The target was a bacterial HIT family protein: MSGWRDAESWARLLRPEGCPICQAGAPRDVLAELEASRVTMDEGAPMRGYCCLVLRRHAVELHELEPPEAAAFMRDLQRLSRAVQEVTGAVKLNLELHGNTLPHLHVHVFPRYVGDPFEGGPIDPRRAGGPVYGPGELAPLRERLRSLL

The starting design was a 73-residue minibinder: MTMEELLERMEDVLAEHGPDEPIDLDEIDDFIRDFGAFDEFDYNDARALRQFGGGTDYAFLQNAAQLLRDAIK

Predicted structure:
């Protein structure tokens, strides 16, 4: 049963006090702090170069943001998008807003490549294979990305 | 495996570790895969839960277990 099917559980996630992202404190895998957002990038990615842009303040829907914050969030996304393209050489980026499990506003950034496992269509996380990074491969990539943010 | 069985395994691991004690990486990776396989969860959000942190493996597992408890209700 999806989280929103249980109204009490969903209502809890919609508040900062019940949000795992807000209650996490100082996240260990934050790559960068931007104007309104944090960038995260972890080894368990479904695609090489995948990262998330997470709004710092607790909000759920994009329309909840006042214009200055929305503009800052979009500028952060532009910066991240440019940096990811430069570091990965991706042929396209897929930017996805979900929030079906974790309603706290965040954007998934999926680099796409010629010959990637999902070529021709959207990422299918259930079809993701094993690790996308070899030993020691992620750390230099994170450093390069951090230097451009 | 059922969500109830996975929750029990997560709770067993949590009971055996202190809040700052590292948990075996293979075990964490298995939990992420198994947790994200249920149709009740958005797979990208489930995998991202580790990335957003809790700061520790213990905190990640606590958060994942709570999401399972909520979904089982």
């Amino acid at each position: 049963m999806s989280g929103w099917r249980d109204a009490e559980s969903w209502a809890r996630l919609l508040r900062p006090e019940g949000c795992p992202i807000c209650q996490a404190g100082a996240p260990r895998d934050v790559l960068a702090e931007l104007e309104a957002s944090r960038v995260t990038m972890d080894e368990g990615a479904p695609m090489r170069g995948y990262c998330c842009l997470v709004l710092r303040r607790h909000a759920v829907e994009l329309h909840e943001l006042e214009p200055p914050e929305a503009a800052a969030f979009m500028r952060d996304l532009q910066r991240l998008s440019r940096a990811v393209q430069e570091v990965t050489g991706a042929v396209k980026l897929n930017l996805e807003l979900h929030g079906n499990t974790l309603p706290h506003l965040h954007v998934h950034v999926f680099p796409r490549y010629v010959g990637d496992p999902f070529e021709g269509g959207p990422i299918d996380p259930r079809r993701a294979g094993g690790p996308v990074y070899g030993p020691g491969e992620l750390a230099p990539l994170r450093e390069r990305l951090r230097s451009l943010l | 495996m059922t969500m109830e069985e996975l929750l029990e395994r997560m709770e067993d691991v949590l009971a055996e570790h202190g809040p700052d004690e590292p948990i075996d990486l293979d075990e964490i990776d298995d939990f992420i895969r198994d947790f994200g396989a249920f149709d009740e969860f958005d797979y990208n959000d489930a995998r991202a839960l580790r990335q957003f942190g809790g700061g520790t493996d213990y905190a990640f597992l606590q958060n994942a277990a709570q999401l399972l408890r909520d979904a089982i209700k």

The site on the target included a floor of strand residues (T40, C52, V54, E96, H106, H108 and F110), bordered by P20 and I21 on a helix, by loops bearing R28, D42 and H98 through L102, and by the stretch from I123 to R126. All structures and binding outcomes here were computed from models of the complex, and none was measured. Each candidate was built on the parent sequence, meaning the best design up to that point, and compared with it.

The first candidate, F52L in the binder's third helix, won on predicted affinity and became the parent sequence. The starting design could not be placed reliably on the target, whereas L52 now nestled against target I21, C52 and H106. Leucine probably fitted this largely nonpolar pocket better than a bulky, rigid ring did.

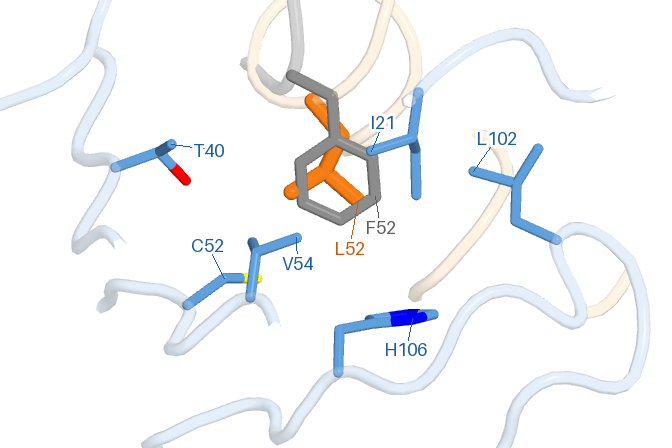
F52L near target I21, C52 and H106, with the old side chain in gray, the new one in orange and target residues in blue. Here and below, any dashes link polar atoms that lie close in one sampled model; the discussion ignores those that don't recur across predictions.

The binder carrying L25R, in the second helix, showed a predicted gain in affinity, and the swap was kept. L25 had made no lasting contact, but R25 lay against target E43 and formed a salt bridge with it. That charge pairing may have outweighed the loss of packing between binder L49 and target P20.

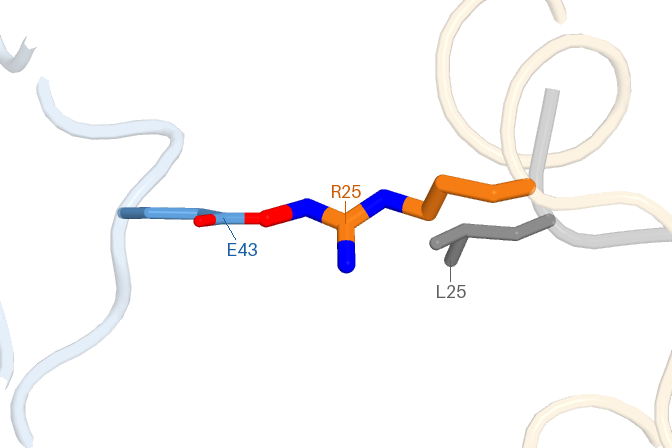
L25R beside target E43.

The G53F variant, altered in the loop after the third helix, was modelled as a worse binder and dropped. G53 had only grazed target P20, I21 and A24, while F53 pressed against P20 and L102. Despite some gains nearby, binder D45, L67 and K73 lost contacts with target L102, T101 and S9, respectively, suggesting that the added bulk shifted the binder.

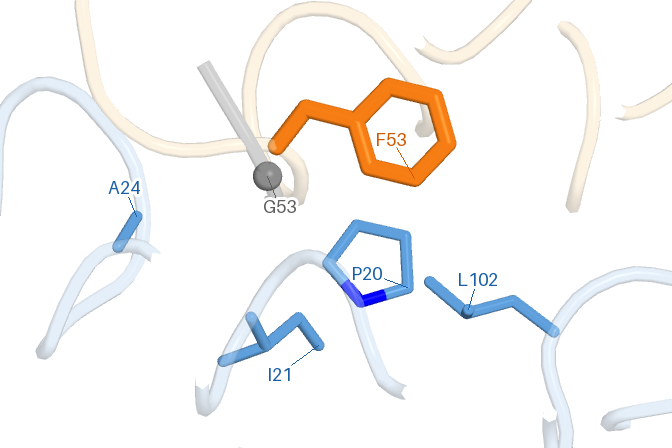
G53F with target P20, I21, A24 and L102.

Predicted binding after E40L, in the loop before the third helix, was far worse than that of the parent sequence. E40 had merely brushed target M1 and S2, yet the variant had no dependable placement. Such faint contacts did not explain so large a drop.

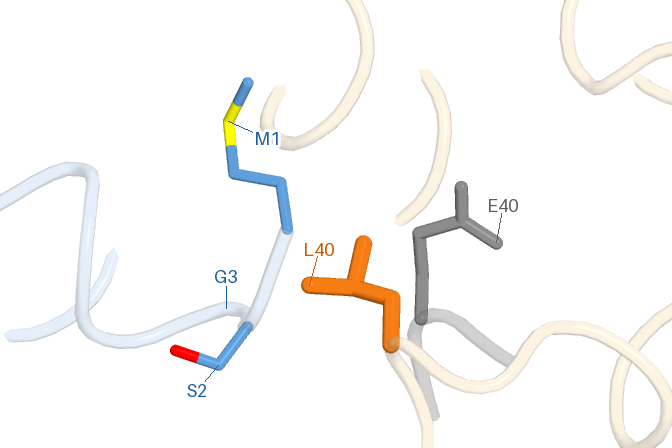
E40L near target M1, S2 and G3.

With N44L in the third helix, the binder's modelled hold tightened, and this candidate became the parent sequence. N44 had rested on target H98, H108 and F110, and L44 kept those neighbours while reaching E96 and P125. Binder L52 also gained target L102, although binder R50 lost a salt bridge to target D42. A surface lined with rings plausibly suited leucine better than a polar amide that made no hydrogen bond to it.

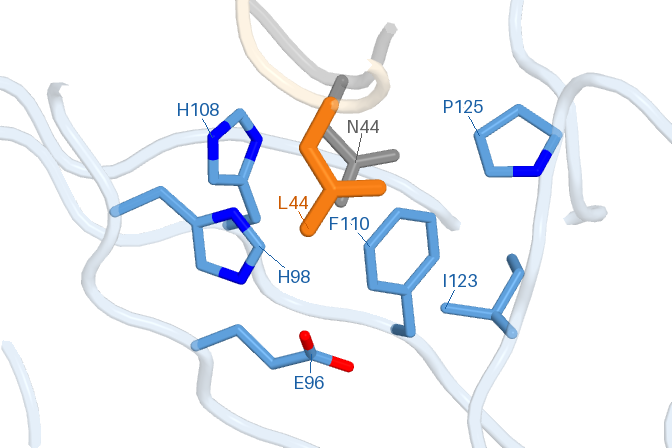
N44L among target E96, H98, H108, F110 and P125.

Against the parent sequence, R50Y in the third helix tied on predicted affinity and was not adopted. R50 had formed a salt bridge with target D29 while sitting near the similarly positive target R28. The tyrosine instead lay along R28 and hydrogen-bonded to it, as neighbouring binder Q51 traded contacts with target T40 and M41 for a backbone bond to R28. Gains and losses apparently cancelled.

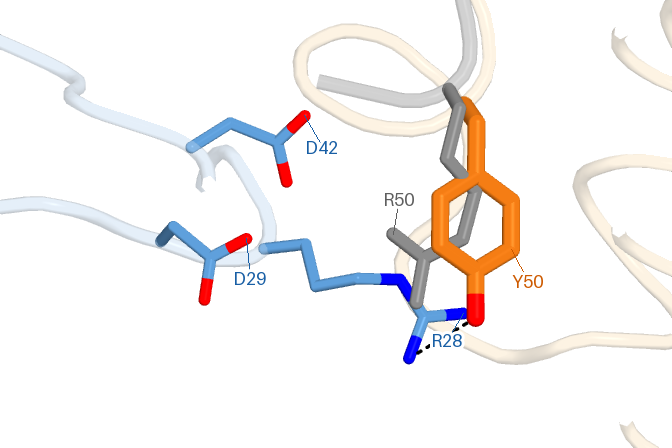
R50Y with target R28, D29 and D42.

The binder carrying L52F, a return to the starting residue, showed a large loss of computed affinity. L52 had touched target I21, C52, L102 and H106, whereas F52 kept only I21 and moved toward T40 and V54. The ring seemed unable to sit where leucine had.

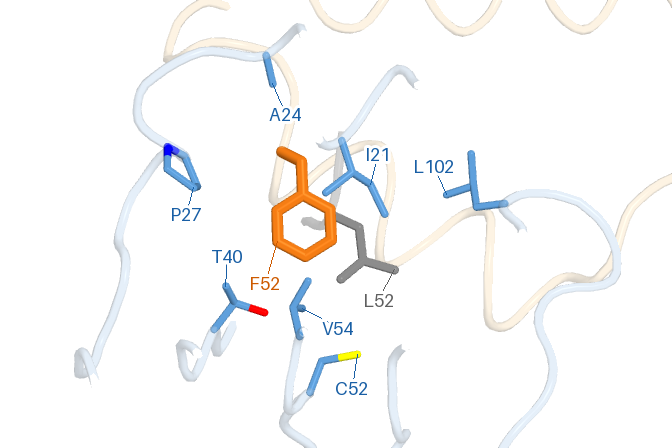
L52F among target I21, T40, C52, V54 and L102.

The L52Y variant was predicted to be a far worse binder than the parent sequence. Y52 hydrogen-bonded to target T40 and contacted I21, P27, C52 and V54, but left L102 and H106. Farther away, binder D39 lost its salt bridge to target R126, which bonded to the binder's backbone instead. The new contacts evidently did not repay the cost of accommodating a ring.

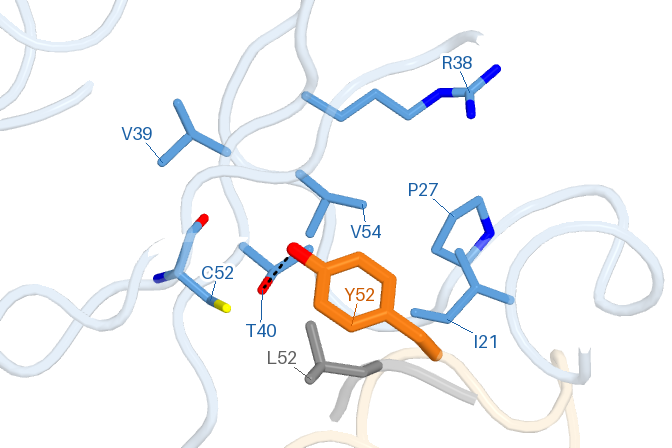
L52Y among target I21, P27, T40, C52 and V54.

Modelled binding after R25Q/D42Q/Y43L/L67F was far worse, with no trustworthy arrangement of the complex. In the parent sequence, binder D42 had hydrogen-bonded to target H98, N100 and T101, binder Y43 had covered target D124 through R126, and binder L67 had rested on target L13 and T101. Binder R25 by then only skimmed target E43. Disturbing the loop's hydrogen bonds was a plausible cause, but no swap could be singled out.

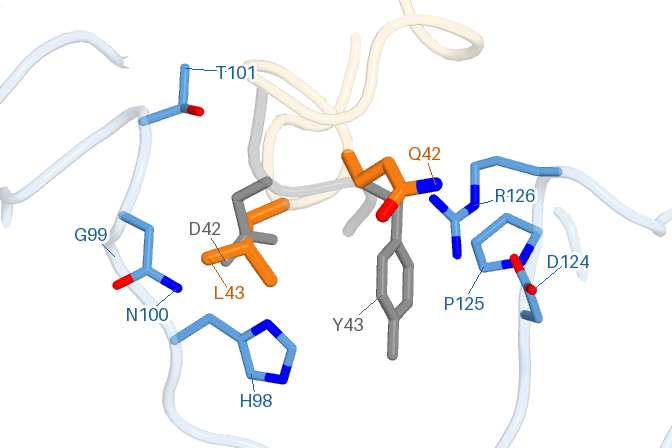
Y43L and D42Q overlaid on the parent sequence's pose, near target H98, N100, T101, P125 and R126.

With G36A/E40H/R50V/L52K, the predicted hold loosened greatly, and no clear binding position emerged. Binder G36 had been at the fringe of target R126, binder E40 against target M1, and binder R50 paired with target D29. Putting a charged lysine into the pocket of binder L52 was a likely liability, though the other swaps could have contributed.

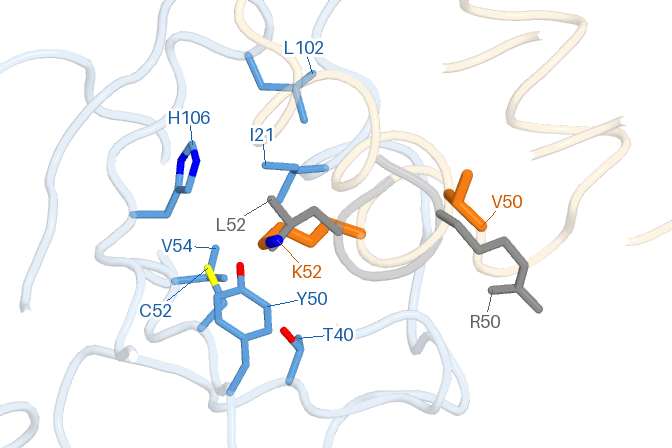
L52K and R50V with target I21, T40, C52, L102 and H106.

The R47K/A48L/L52K/D70Y candidate lost heavily on predicted affinity and could not be placed with confidence. Binder R47 had bonded to the backbone of target G44 and P125, binder A48 had lightly touched target Y50 and H108, and binder D70 had engaged target S9 and R12. Lysine at position 52 was again a suspect, but its effect was not isolated.

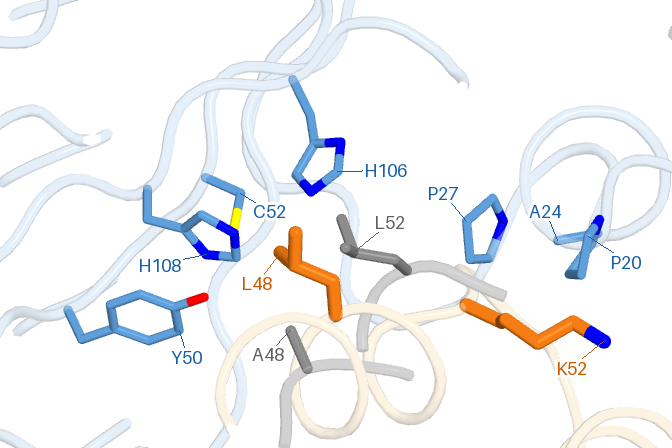
L52K and A48L overlaid on the parent sequence's pose, near target Y50, C52, H106 and H108.

The binder carrying R50Q showed a loss of predicted affinity. Glutamine removed the like-charge encounter with target R28, but also the salt bridge to target D29, leaving a bond from its own backbone to R28. Tyrosine had added side-chain bonding and packing there, which may be why it broke even and glutamine did not.

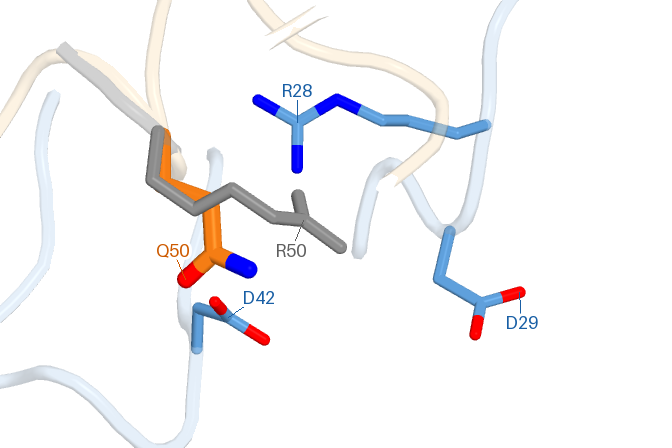
R50Q with target R28, D29 and D42.

The L52E variant was computed to be a far worse binder. E52 hydrogen-bonded to target T40 and touched I21 and V54, but gave up C52, L102 and H106. Burying a carboxylate means stripping away its water, a cost that bonding to threonine probably could not cover.

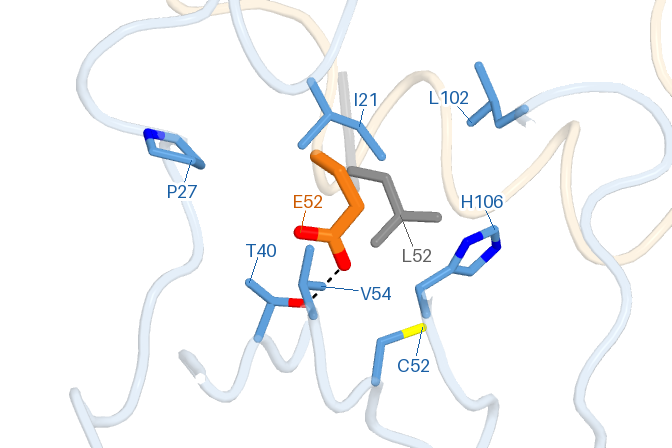
L52E among target I21, T40, C52, V54 and H106.

Predicted binding after the loop swap F41M was worse than that of the parent sequence. Both side chains made only glancing contact with target T101, and binder R50 regained its salt bridge to target D42. The contacts left the decline unexplained.

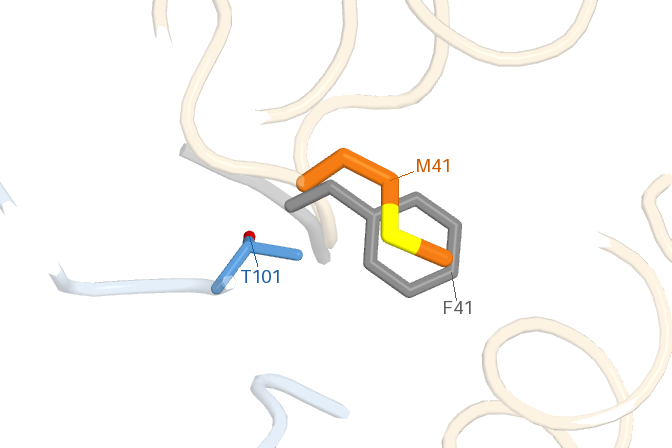
F41M beside target T101.

With R47K alone, in the third helix, the modelled hold loosened. K47 still leaned on target P46 but lost arginine's packing against target P125 and its hydrogen bonds to the backbone of G44 and P125. Gains at binder Y43 and R50 did not compensate. Since the charge was unchanged, arginine's reach and broad hydrogen-bonding group were probably what mattered.

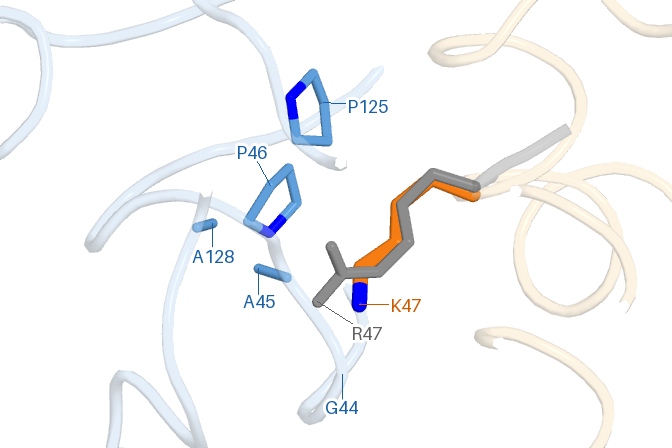
R47K with target G44, P46 and P125.

The L52I variant tied on predicted affinity, so leucine stayed. I52 retained target I21, C52, L102 and H106 and added V54, suggesting that the pocket accepted either branched aliphatic shape.

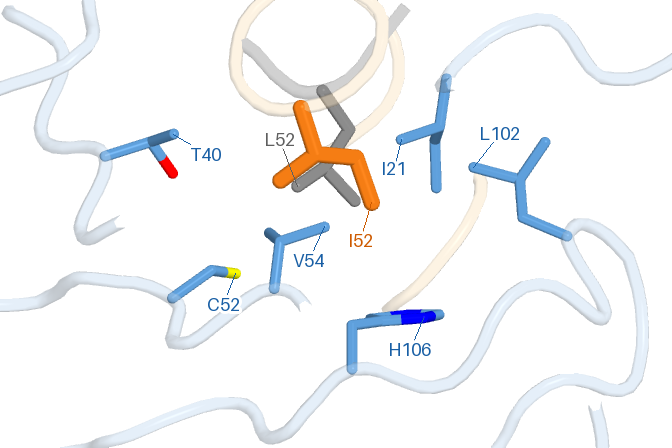
L52I among target I21, C52, V54, L102 and H106.

The binder carrying E40M/D42E/D45E/L67Q showed a large predicted loss of affinity and had no reliable bound position. Binder D45 had hydrogen-bonded to the target backbone from G99 to L102 and to H106 and H108, while binder D42 held target H98 and N100. The longer glutamates may have spoiled this geometry. However, the swaps also replaced residues touching target M1, L13 and T101, so the cause remained uncertain.

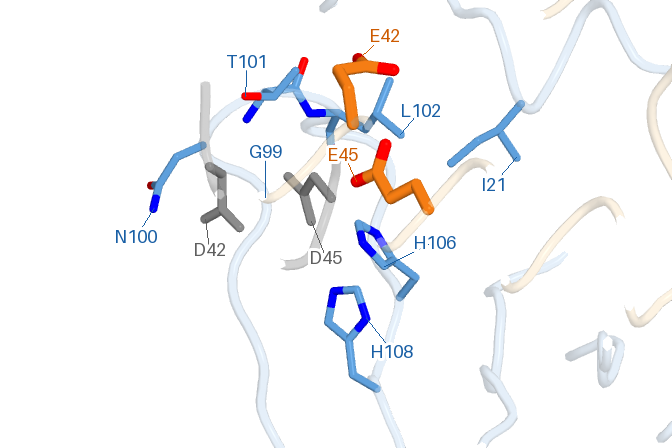
D45E and D42E overlaid on the parent sequence's pose, near target G99 through L102, H106 and H108.

The R50Y/Q51E/G54S/L67F variant was predicted to be a better binder and was kept. Binder Y50 lay against target R28 and hydrogen-bonded to it, replacing arginine's like charge. The backbones of binder E51 and S54 also bonded to R28, where G54 had only grazed target A24 and P27. E51 kept a hydrogen bond to target T40, but lost glutamine's bonds to the target backbone and sat near the negative target D42. In the fourth helix, F67 extended leucine's contacts with target L13 and T101 to P20 and L102. Elsewhere, binder R47 gained a salt bridge to target D42, while binder D45 lost target G99 and H108. R50Y alone had tied, so the improvement presumably needed at least one of its companions.

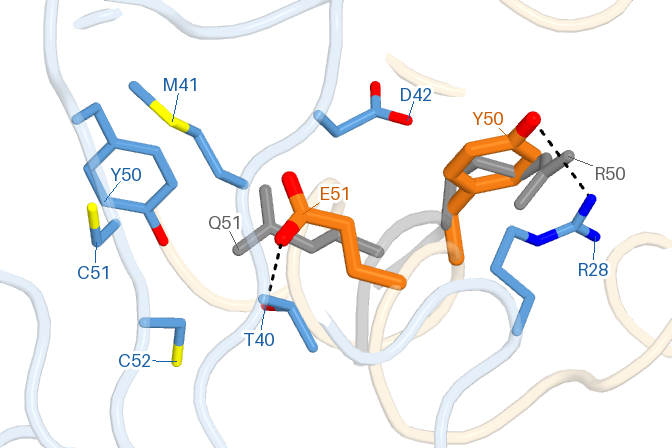
Q51E and R50Y with target R28, T40, M41 and D42.

That candidate was the best overall, with a confidently modelled interface and far better predicted binding than the start. It carried L25R/N44L/R50Y/Q51E/F52L/G54S/L67F: MTMEELLERMEDVLAEHGPDEPIDRDEIDDFIRDFGAFDEFDYLDARALYELGSGTDYAFLQNAAQFLRDAIK

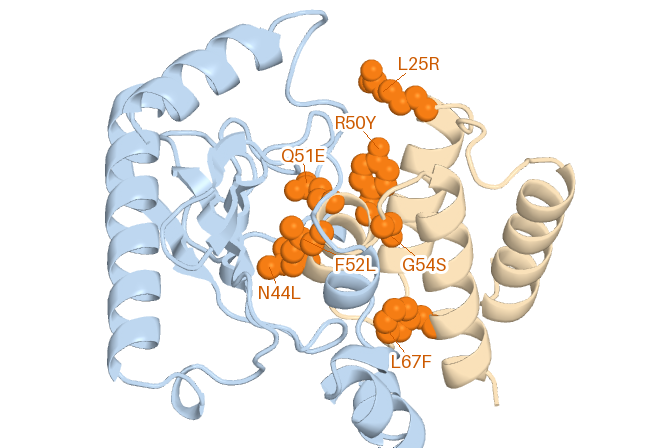
The whole final complex, with the target in pale blue, the binder in pale orange and side chains that differ from the start as orange spheres.

The predictions favoured a binder anchored by its third helix. Binder position 52 needed a branched aliphatic side chain, leucine or isoleucine, against target I21, C52 and H106. Position 44 preferred leucine to asparagine over target H98, H108 and F110, and position 47 preferred arginine to lysine beside target G44. Arginine at binder position 25 and phenylalanine at 41 were also favoured, although neither made a firm contact in the final model.

Less directly, the models supported keeping binder D42 and D45 against the target's H98 to L102 loop, since these were changed only in groups. The best design also offered target R28 a tyrosine at position 50, backbone hydrogen bonds and a salt bridge from binder D57. It placed binder F67 by target L13 and P20, and paired binder D39 and D70 with target R126 and R12, respectively. The predictions argued against aromatic or charged residues at binder position 52, phenylalanine at 53, leucine at 40 and glutamine at 50.